# Fitting a minibinder to a CENP-V/GFA domain

How does a small helical protein grip a surface that mixes oily side chains with charged groups and exposed backbone? It must cover the former without stranding the latter, because polar groups stripped of water need new partners. That is the problem posed by our target, a CENP-V/GFA domain-containing protein from Dothideomycetes.

The target sequence is: MSDTNTKPAEDKMPAAPDSAAPSKKYDASCHCGAFKYTIEASPPLDDPAAEIAICNCSICVRNGYMHIYPPNDRVVFTKGDISEFKSYLFGSDRVAHYFCGTCGSSCMARSVVPGFFEGMTCVNVRMLEGVDFKALNIKEMDGKNYNP

The starting minibinder, 77 residues long, is: GSSYPLTKEDKKRVKRIMKLLEGWIKFLGSKALFEYEVEEVIREAKEKGLNLTDEQIAVLALEEVQKIMFHDFHGHQ

A model of the two together, with the target as the first chain:
């Protein structure tokens, strides 16, 4: 935390994700179909309020990530499961980046550390069906220059 | 730098602020990290003589938690 006196003092905290808010379910799969799952996104991805993250850091650029962060119970496998993915960890080794070992599709990421962001999944929306990727509301993230 | 110890009153305040954050804690699953960041904001505010409201502290703590999430999930630098 740098300088709390110069930071805009926000009196209203942003609302946490609400299970009653409008949502839409999307079918998803890796390219070869070894993994199939559904993603319930809130708001629906065609809603102007839905922010999809694209980051300029090296892993995100190489894998073409377009991210949303649903809670784990809104990621439901219908074929395969998360333990069957290949995983890639780097840096702090706290997050596994999951990909299909057969076709290479970069599908999702999760924390592997108990008590550390365990409630959410970072989902690559490029695996979702029925998405007009050119119409998404993109939030560009500057991860290349992030240094905590 | 010196670090201000948290008083009993401060710890009661932490619990109150954690309640403001409960939806985010439930969503992200990082209660210990949220508590740590709330305590650090309180300590820094005391060191700098800043008069922050509970909601202002909660917002600052949430921002720090989100930065850590971003750093680890995106694997930057």
């Amino acid at each position: 935390m740098s300088d709390t006196n110069t930071k805009p003092a926000e009196d209203k905290m942003p609302a946490a994700p609400d299970s009653a808010a409008p949502s839409k379910k999307y079918d998803a799969s890796c390219h070869c179909g070894a993994f199939k799952y559904t993603i319930e996104a809130s708001p629906p991805l065609d809603d102007p309020a839905a922010e999809i993250a694209i980051c300029n850091c090296s892993i995100c650029v190489r894998n073409g990530y377009m991210h949303i962060y649903p809670p784990n119970d809104r990621v439901v496998f219908t074929k395969g499961d998360i333990s069957e993915f290949k995983s890639y960890l780097f840096g702090s080794d706290r997050v596994a980046h999951y990909f299909c070992g057969t076709c290479g599709s970069s599908c999702m990421a999760r924390s592997v550390v108990p008590g550390f962001f365990e409630g959410m999944t970072c989902v690559n929306v490029r695996m979702l069906e029925g998405v007009d990727f050119k119409a998404l509301n993109i939030k560009e993230m500057d991860g290349k220059n992030y240094n905590p | 730098g010196s670090s201000y110890p948290l008083t009993k009153e401060d710890k009661k305040r932490v619990k109150r602020i954690m309640k403001l954050l409960e939806g985010w804690i439930k969503f992200l699953g990082s209660k210990a990290l949220f508590e740590y960041e709330v305590e650090e904001v309180i300590r820094e505010a005391k060191e700098k003589g800043l008069n922050l409201t509970d909601e202002q502290i909660a917002v600052l703590a949430l921002e720090e938690v989100q930065k850590i999430m971003f750093h680890d999930f995106h694997g930057h630098q």

All structures here are predicted, and every verdict on binding is computed from them rather than measured. Each variant is built on the baseline, the best design so far, and compared with it. Mutations always refer to the binder.

## Facing the target's N-terminus

How does K48N alter the interaction? The binder's Lys48, in helix 2, only grazes target Thr4. The predicted interaction is essentially unaltered. Asparagine rests against target Asn5 instead, apparently trading one marginal contact for another.

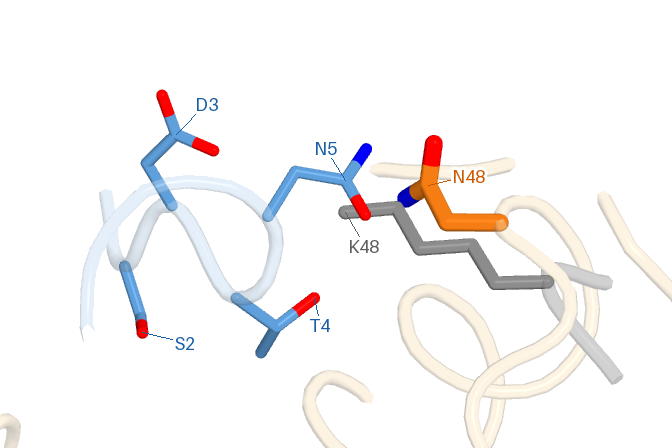
K48N beside target Asp3, Thr4 and Asn5, with the old side chain gray, the new one orange and target residues blue. Here and below, any dashes link polar atoms that lie close in one sampled model; a bond that most other predictions lack is treated as absent in the text.

Would E44L make any difference? Glu44, in the same helix, brushes target Met1 and Ser2. No, predicted binding is much the same. Leucine finds no lasting partner, although binder His76 now meets target Lys144. A greasy side chain presumably needs something to bury itself against.

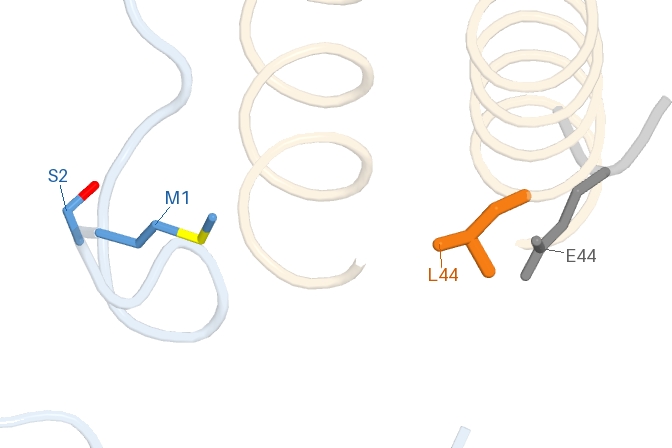
E44L with target Met1 and Ser2.

What is the net effect of L50Y? The binder's loop residue Leu50 lies against target Thr4. The model shows no net effect. Tyrosine loses that contact, while binder His76 gains a hydrogen bond to the backbone of target Gly143; neither seems to count for much.

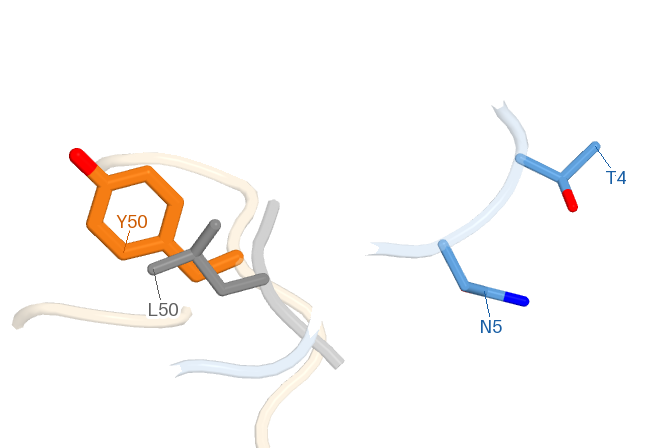
L50Y with target Thr4 and Asn5.

Does L60I impair binding? Leu60, in the binder's helix 3, scarcely reaches target Thr4. No, predicted binding is intact. Isoleucine makes no steady contact, but there was probably little to lose. The starting design remains our baseline.

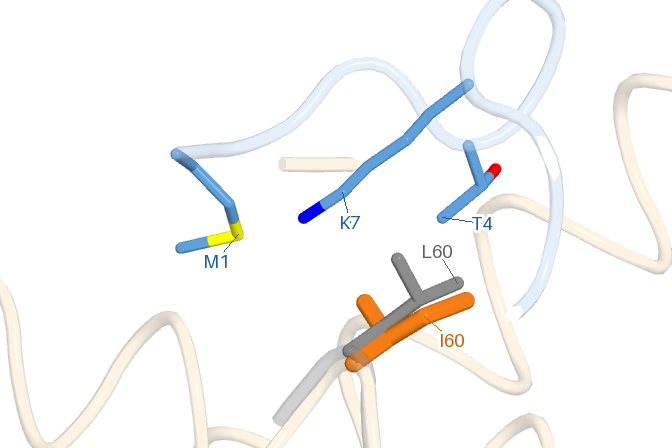
L60I with target Met1, Thr4 and Lys7.

## The binder's tail and helix 1

How does H76A change the interaction? His76, in the binder's tail, lightly touches target Gly143. The computed interaction stays about level. Alanine skims target Cys57, Gly143 and Lys144, which suggests the ring is dispensable.

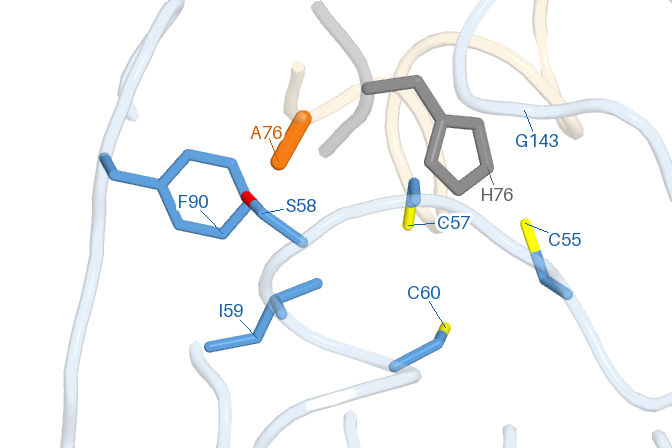
H76A near target Cys57, Ser58, Phe90 and Gly143.

Would F27H bind any differently? Phe27, in the binder's helix 1, lies across target Pro17, Tyr69, Pro70 and Pro71. No, essentially no differently in the prediction. Histidine keeps Pro17 and Pro71 and hydrogen-bonds to the Tyr69 backbone. The new bond may simply offset the packing lost with a smaller, more polar ring.

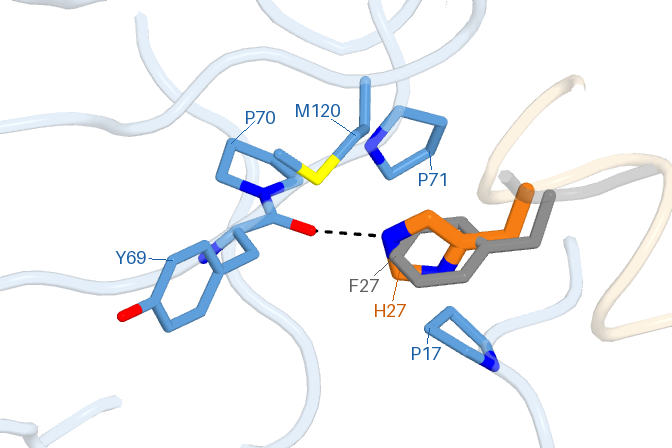
F27H among target Pro17, Tyr69, Pro70, Pro71 and Met120.

## The end of helix 3 and its tail

What is the net effect of D72E? The binder's Asp72 hydrogen-bonds to target Ser92, forms a salt bridge with Arg94 and leans on Phe116. The prediction is a net gain, and this variant becomes the baseline.

Glutamate keeps those interactions and also packs against Arg94. Its extra methylene plausibly lets the same charge sit more comfortably. Other contacts shift too: binder His76 engages target Ser58 and Phe90, while binder Trp24 loses packing on target Pro14 and binder Phe73 loses its backbone hydrogen bond to target His97.

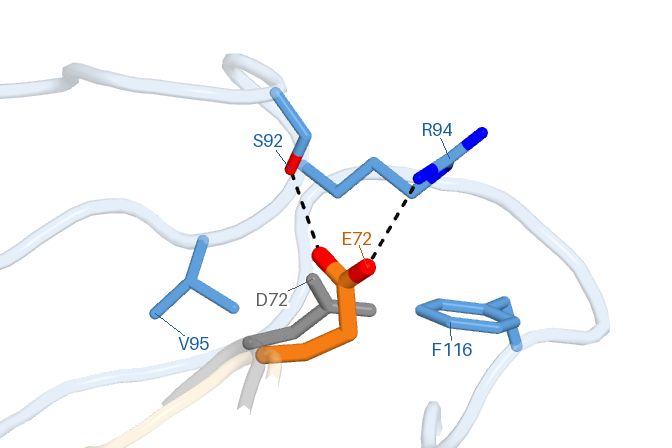
D72E with target Ser92, Arg94, Val95 and Phe116.

Does L20M/H74K impair binding? Binder Leu20 grazes target Met13; binder His74 nestles against target Cys55, Cys60, His67 and Tyr69, hydrogen-bonding to the last. No, binding is predicted to hold steady. Methionine still only grazes Met13. Lysine lies along target Cys55, Cys57 and Cys60 and hydrogen-bonds to His67 and Tyr69, so a flexible donor seems tolerable. Backbone bonds also rearrange elsewhere, and the pairing could conceal offsetting effects.

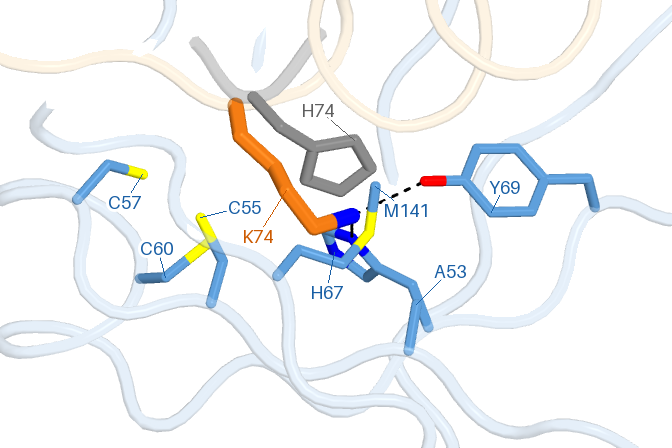
H74K among target Cys55, Cys57, Cys60, His67 and Tyr69.

## Helices 2 and 3 along the target's N-terminus

How does E44D/K48E alter the interaction? In this baseline, binder Glu44 touches target Met1, and binder Lys48 forms a salt bridge with target Asp3 and contacts Asn5. The modelled interaction hardly changes. Neither replacement keeps a steady contact. A salt bridge to an exposed, probably mobile terminus appears to be worth little.

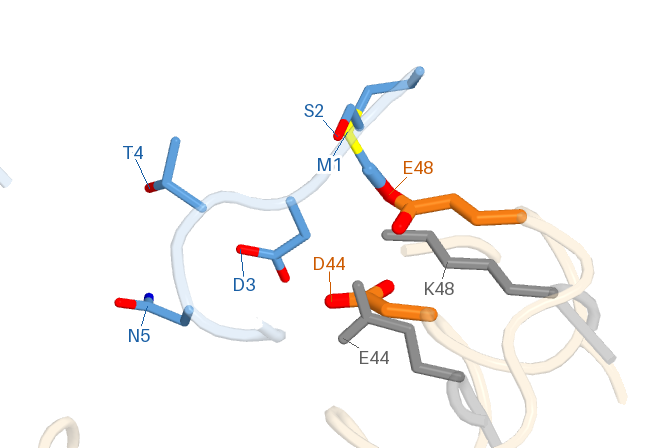
E44D/K48E beside target Met1, Asp3 and Asn5.

Would L60Q shift binding? Binder Leu60 just brushes target Thr4 and Lys7. No, not appreciably in the prediction. Like isoleucine, glutamine has no steady target partner, so this position seems peripheral.

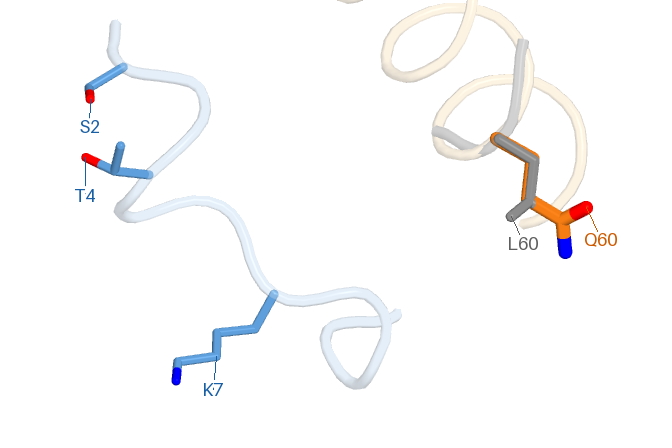
L60Q with target Ser2, Thr4 and Lys7.

What does E64D do on balance? Glu64, in the binder's helix 3, rests on target Met1. No net effect is predicted. The shorter aspartate loses that contact, as does binder Glu44, again suggesting that the terminus contributes little.

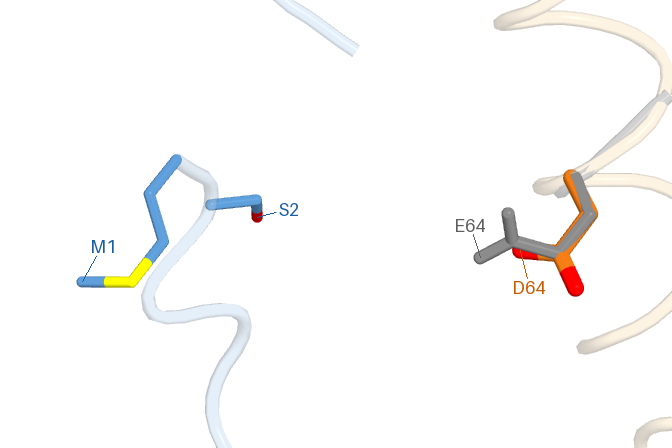
E64D with target Met1 and Ser2.

## Helix 1, the loop beyond it and position 64

Does L20I/L28I impair binding? Binder Leu20 grazes target Met13. Binder Leu28 packs against target Phe117 and Met120, its backbone hydrogen-bonding to Glu118 and Gly119. Yes, predicted binding is impaired, and the baseline stands.

Ile20 packs against Met13, but Ile28 loses Met120 and the Glu118 bond, and binder Phe73 also loses Met120. Branching close to the backbone may disturb the fit at position 28, though this pair cannot assign the blame.

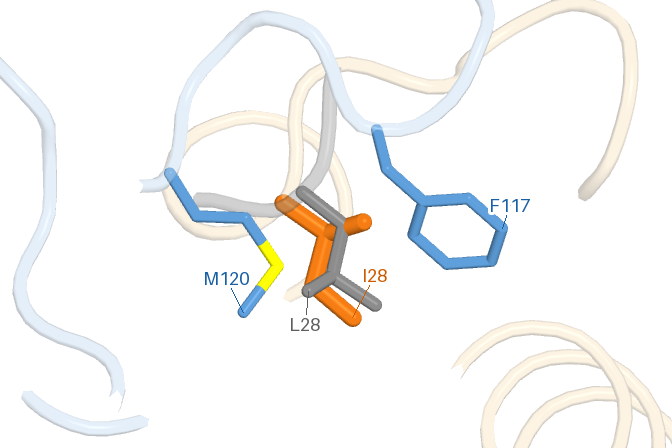
L28I with target Phe117 and Met120.

How does I17V/E64R affect the interaction? Binder Ile17 has no steady target contact, while Glu64 touches target Met1. The predicted interaction is about the same. Valine stays out of contact and arginine barely reaches target Thr4. A new hydrogen bond from binder Gln56 to target Asp11 brings no evident benefit.

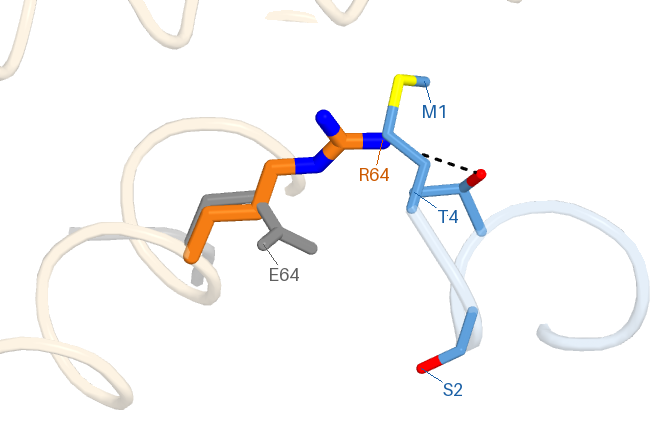
E64R with target Met1, Ser2 and Thr4.

Would F27Y bind any differently? Binder Phe27 now contacts target Pro17, Tyr69, Pro71 and Met120. Yes, far more strongly by prediction, and we carry it forward alongside D72E.

Tyrosine keeps the packing on Pro17, Pro71 and Met120 and hydrogen-bonds to the Tyr69 backbone, although binder Leu28 loses contact with Met120. Recall that histidine also bonded to that backbone, on the earlier baseline, without a gain. The likely advantage is having both a full-sized aromatic ring and a well-placed donor.

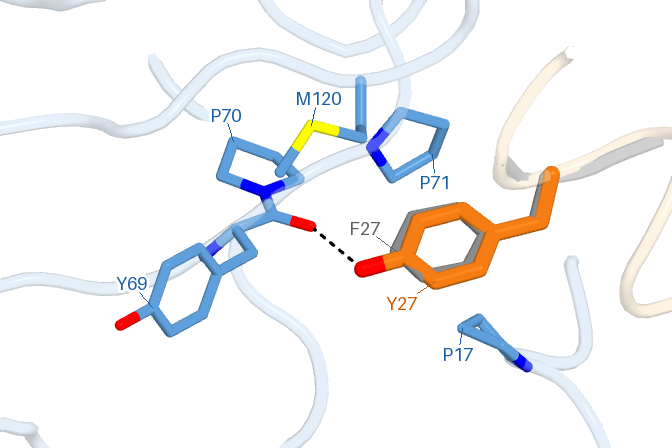
F27Y among target Pro17, Tyr69, Pro70, Pro71 and Met120.

What is the net effect of S30A/E64R? Binder Ser30, just past helix 1, hydrogen-bonds to the backbone of target Phe117; binder Glu64 touches target Met1 and Ser2. A net gain is predicted, and both mutations join the baseline.

Ala30 packs on Phe117, as binder Phe73 now does, and binder Gly29 gains a backbone hydrogen bond to target Glu118. Arg64 has no steady target contact. A snugger fit around Phe117 is a reasonable explanation, especially as E64R brought no gain when paired with I17V, but neither mutation is tested alone.

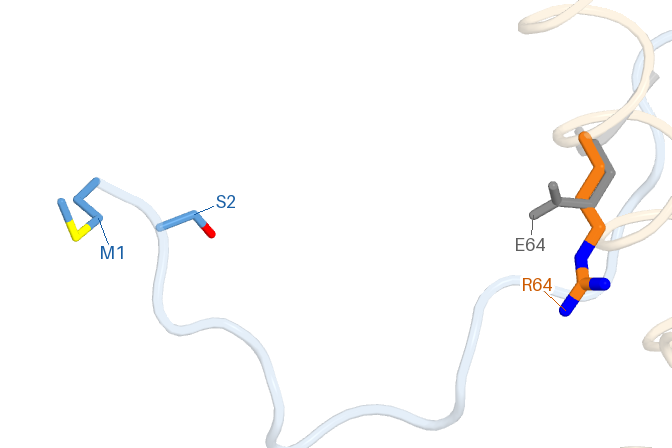
E64R with target Met1 and Ser2.

## The binder's tail and position 28

Does H76A impair binding in this setting? Binder His76 skims target Cys57, Gly143, Lys144 and Tyr146. No, predicted binding is again intact. Alanine settles against target Cys57, Ile59 and Phe90 and makes a backbone hydrogen bond with Ser58, while binder Phe73 loses target Phe117. The tail seems able to rearrange without profit, and His76 stays.

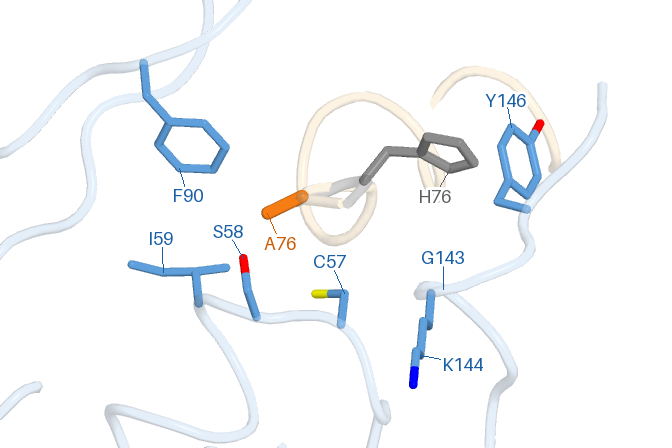
H76A near target Cys57, Ser58, Ile59, Phe90 and Gly143.

How does H74Y alter the interaction? Binder His74 sits against target Cys55, Cys60 and His67 and hydrogen-bonds to Tyr69. The predicted interaction is diminished, so histidine is kept. Tyrosine retains those contacts and adds packing on Tyr69 and a hydrogen bond to His67, so the contacts do not explain the loss. Perhaps a bulky, rigid ring strains a space that accepts histidine or pliable lysine.

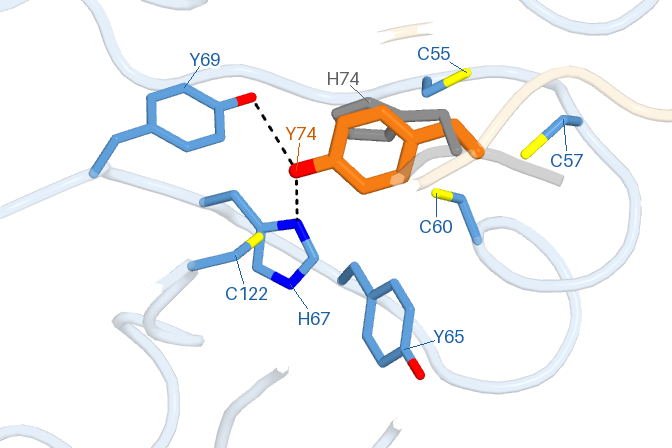
H74Y among target Cys55, Cys60, His67 and Tyr69.

Would L28A bind any differently? Binder Leu28 packs on target Phe117, with backbone hydrogen bonds to Glu118 and Gly119. Yes, far more weakly in the prediction. Alanine keeps the same partners, and binder Leu33 even gains target Phe116. Yet touching a ring is different from covering it: leucine probably buries more surface or braces the binder's helix end. Its shape may matter too, given the loss with L20I/L28I.

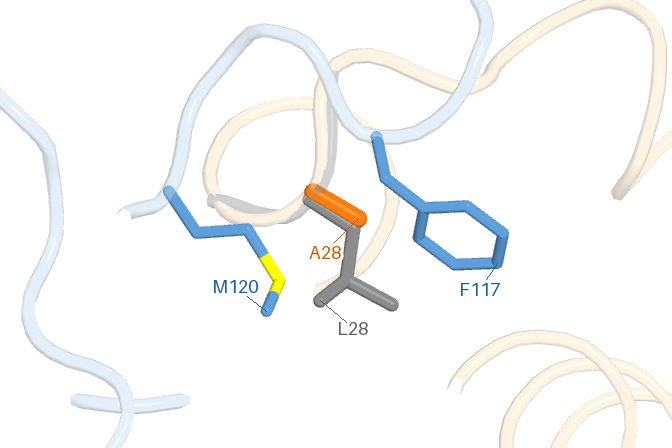
L28A with target Phe117 and Met120.

## What this target wants

The best design overall is F27Y/S30A/E64R/D72E, with a confidently modelled interface and far better predicted binding than the start.

Its sequence is: GSSYPLTKEDKKRVKRIMKLLEGWIKYLGAKALFEYEVEEVIREAKEKGLNLTDEQIAVLALERVQKIMFHEFHGHQ

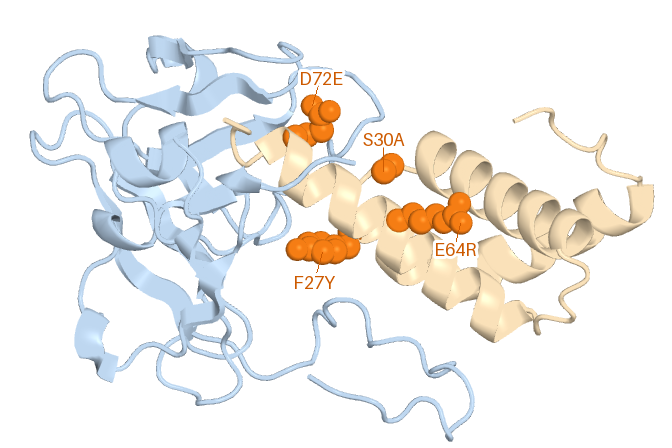
The whole final complex, with the target pale blue, the binder pale orange and side chains that differ from the start as orange spheres.

The predictions favor a nonpolar collar around target Phe117, formed by binder Leu28, Ala30, Leu33, Val65, Ile68, Met69 and Phe73, with binder Leu28 and Gly29 bonding backbone to backbone with the same target loop. Binder Trp24 covers target Pro14 through Pro17, and Phe73 also lies against the target's strands. Of these positions, only 28 and 30 are varied, so the others' roles are read from the models.

Where packing meets polar groups, the predictions favor tyrosine at binder position 27, covering the target's prolines while bonding to its Tyr69 backbone, and glutamate at 72, pairing with target Arg94 and Ser92. Position 74 suits histidine and seems to tolerate lysine.

They argue against shrinking Leu28, against tyrosine at 74 and, less certainly, against isoleucine at 28. Binder position 76 and the side chains facing the target's first few residues offer little predicted return.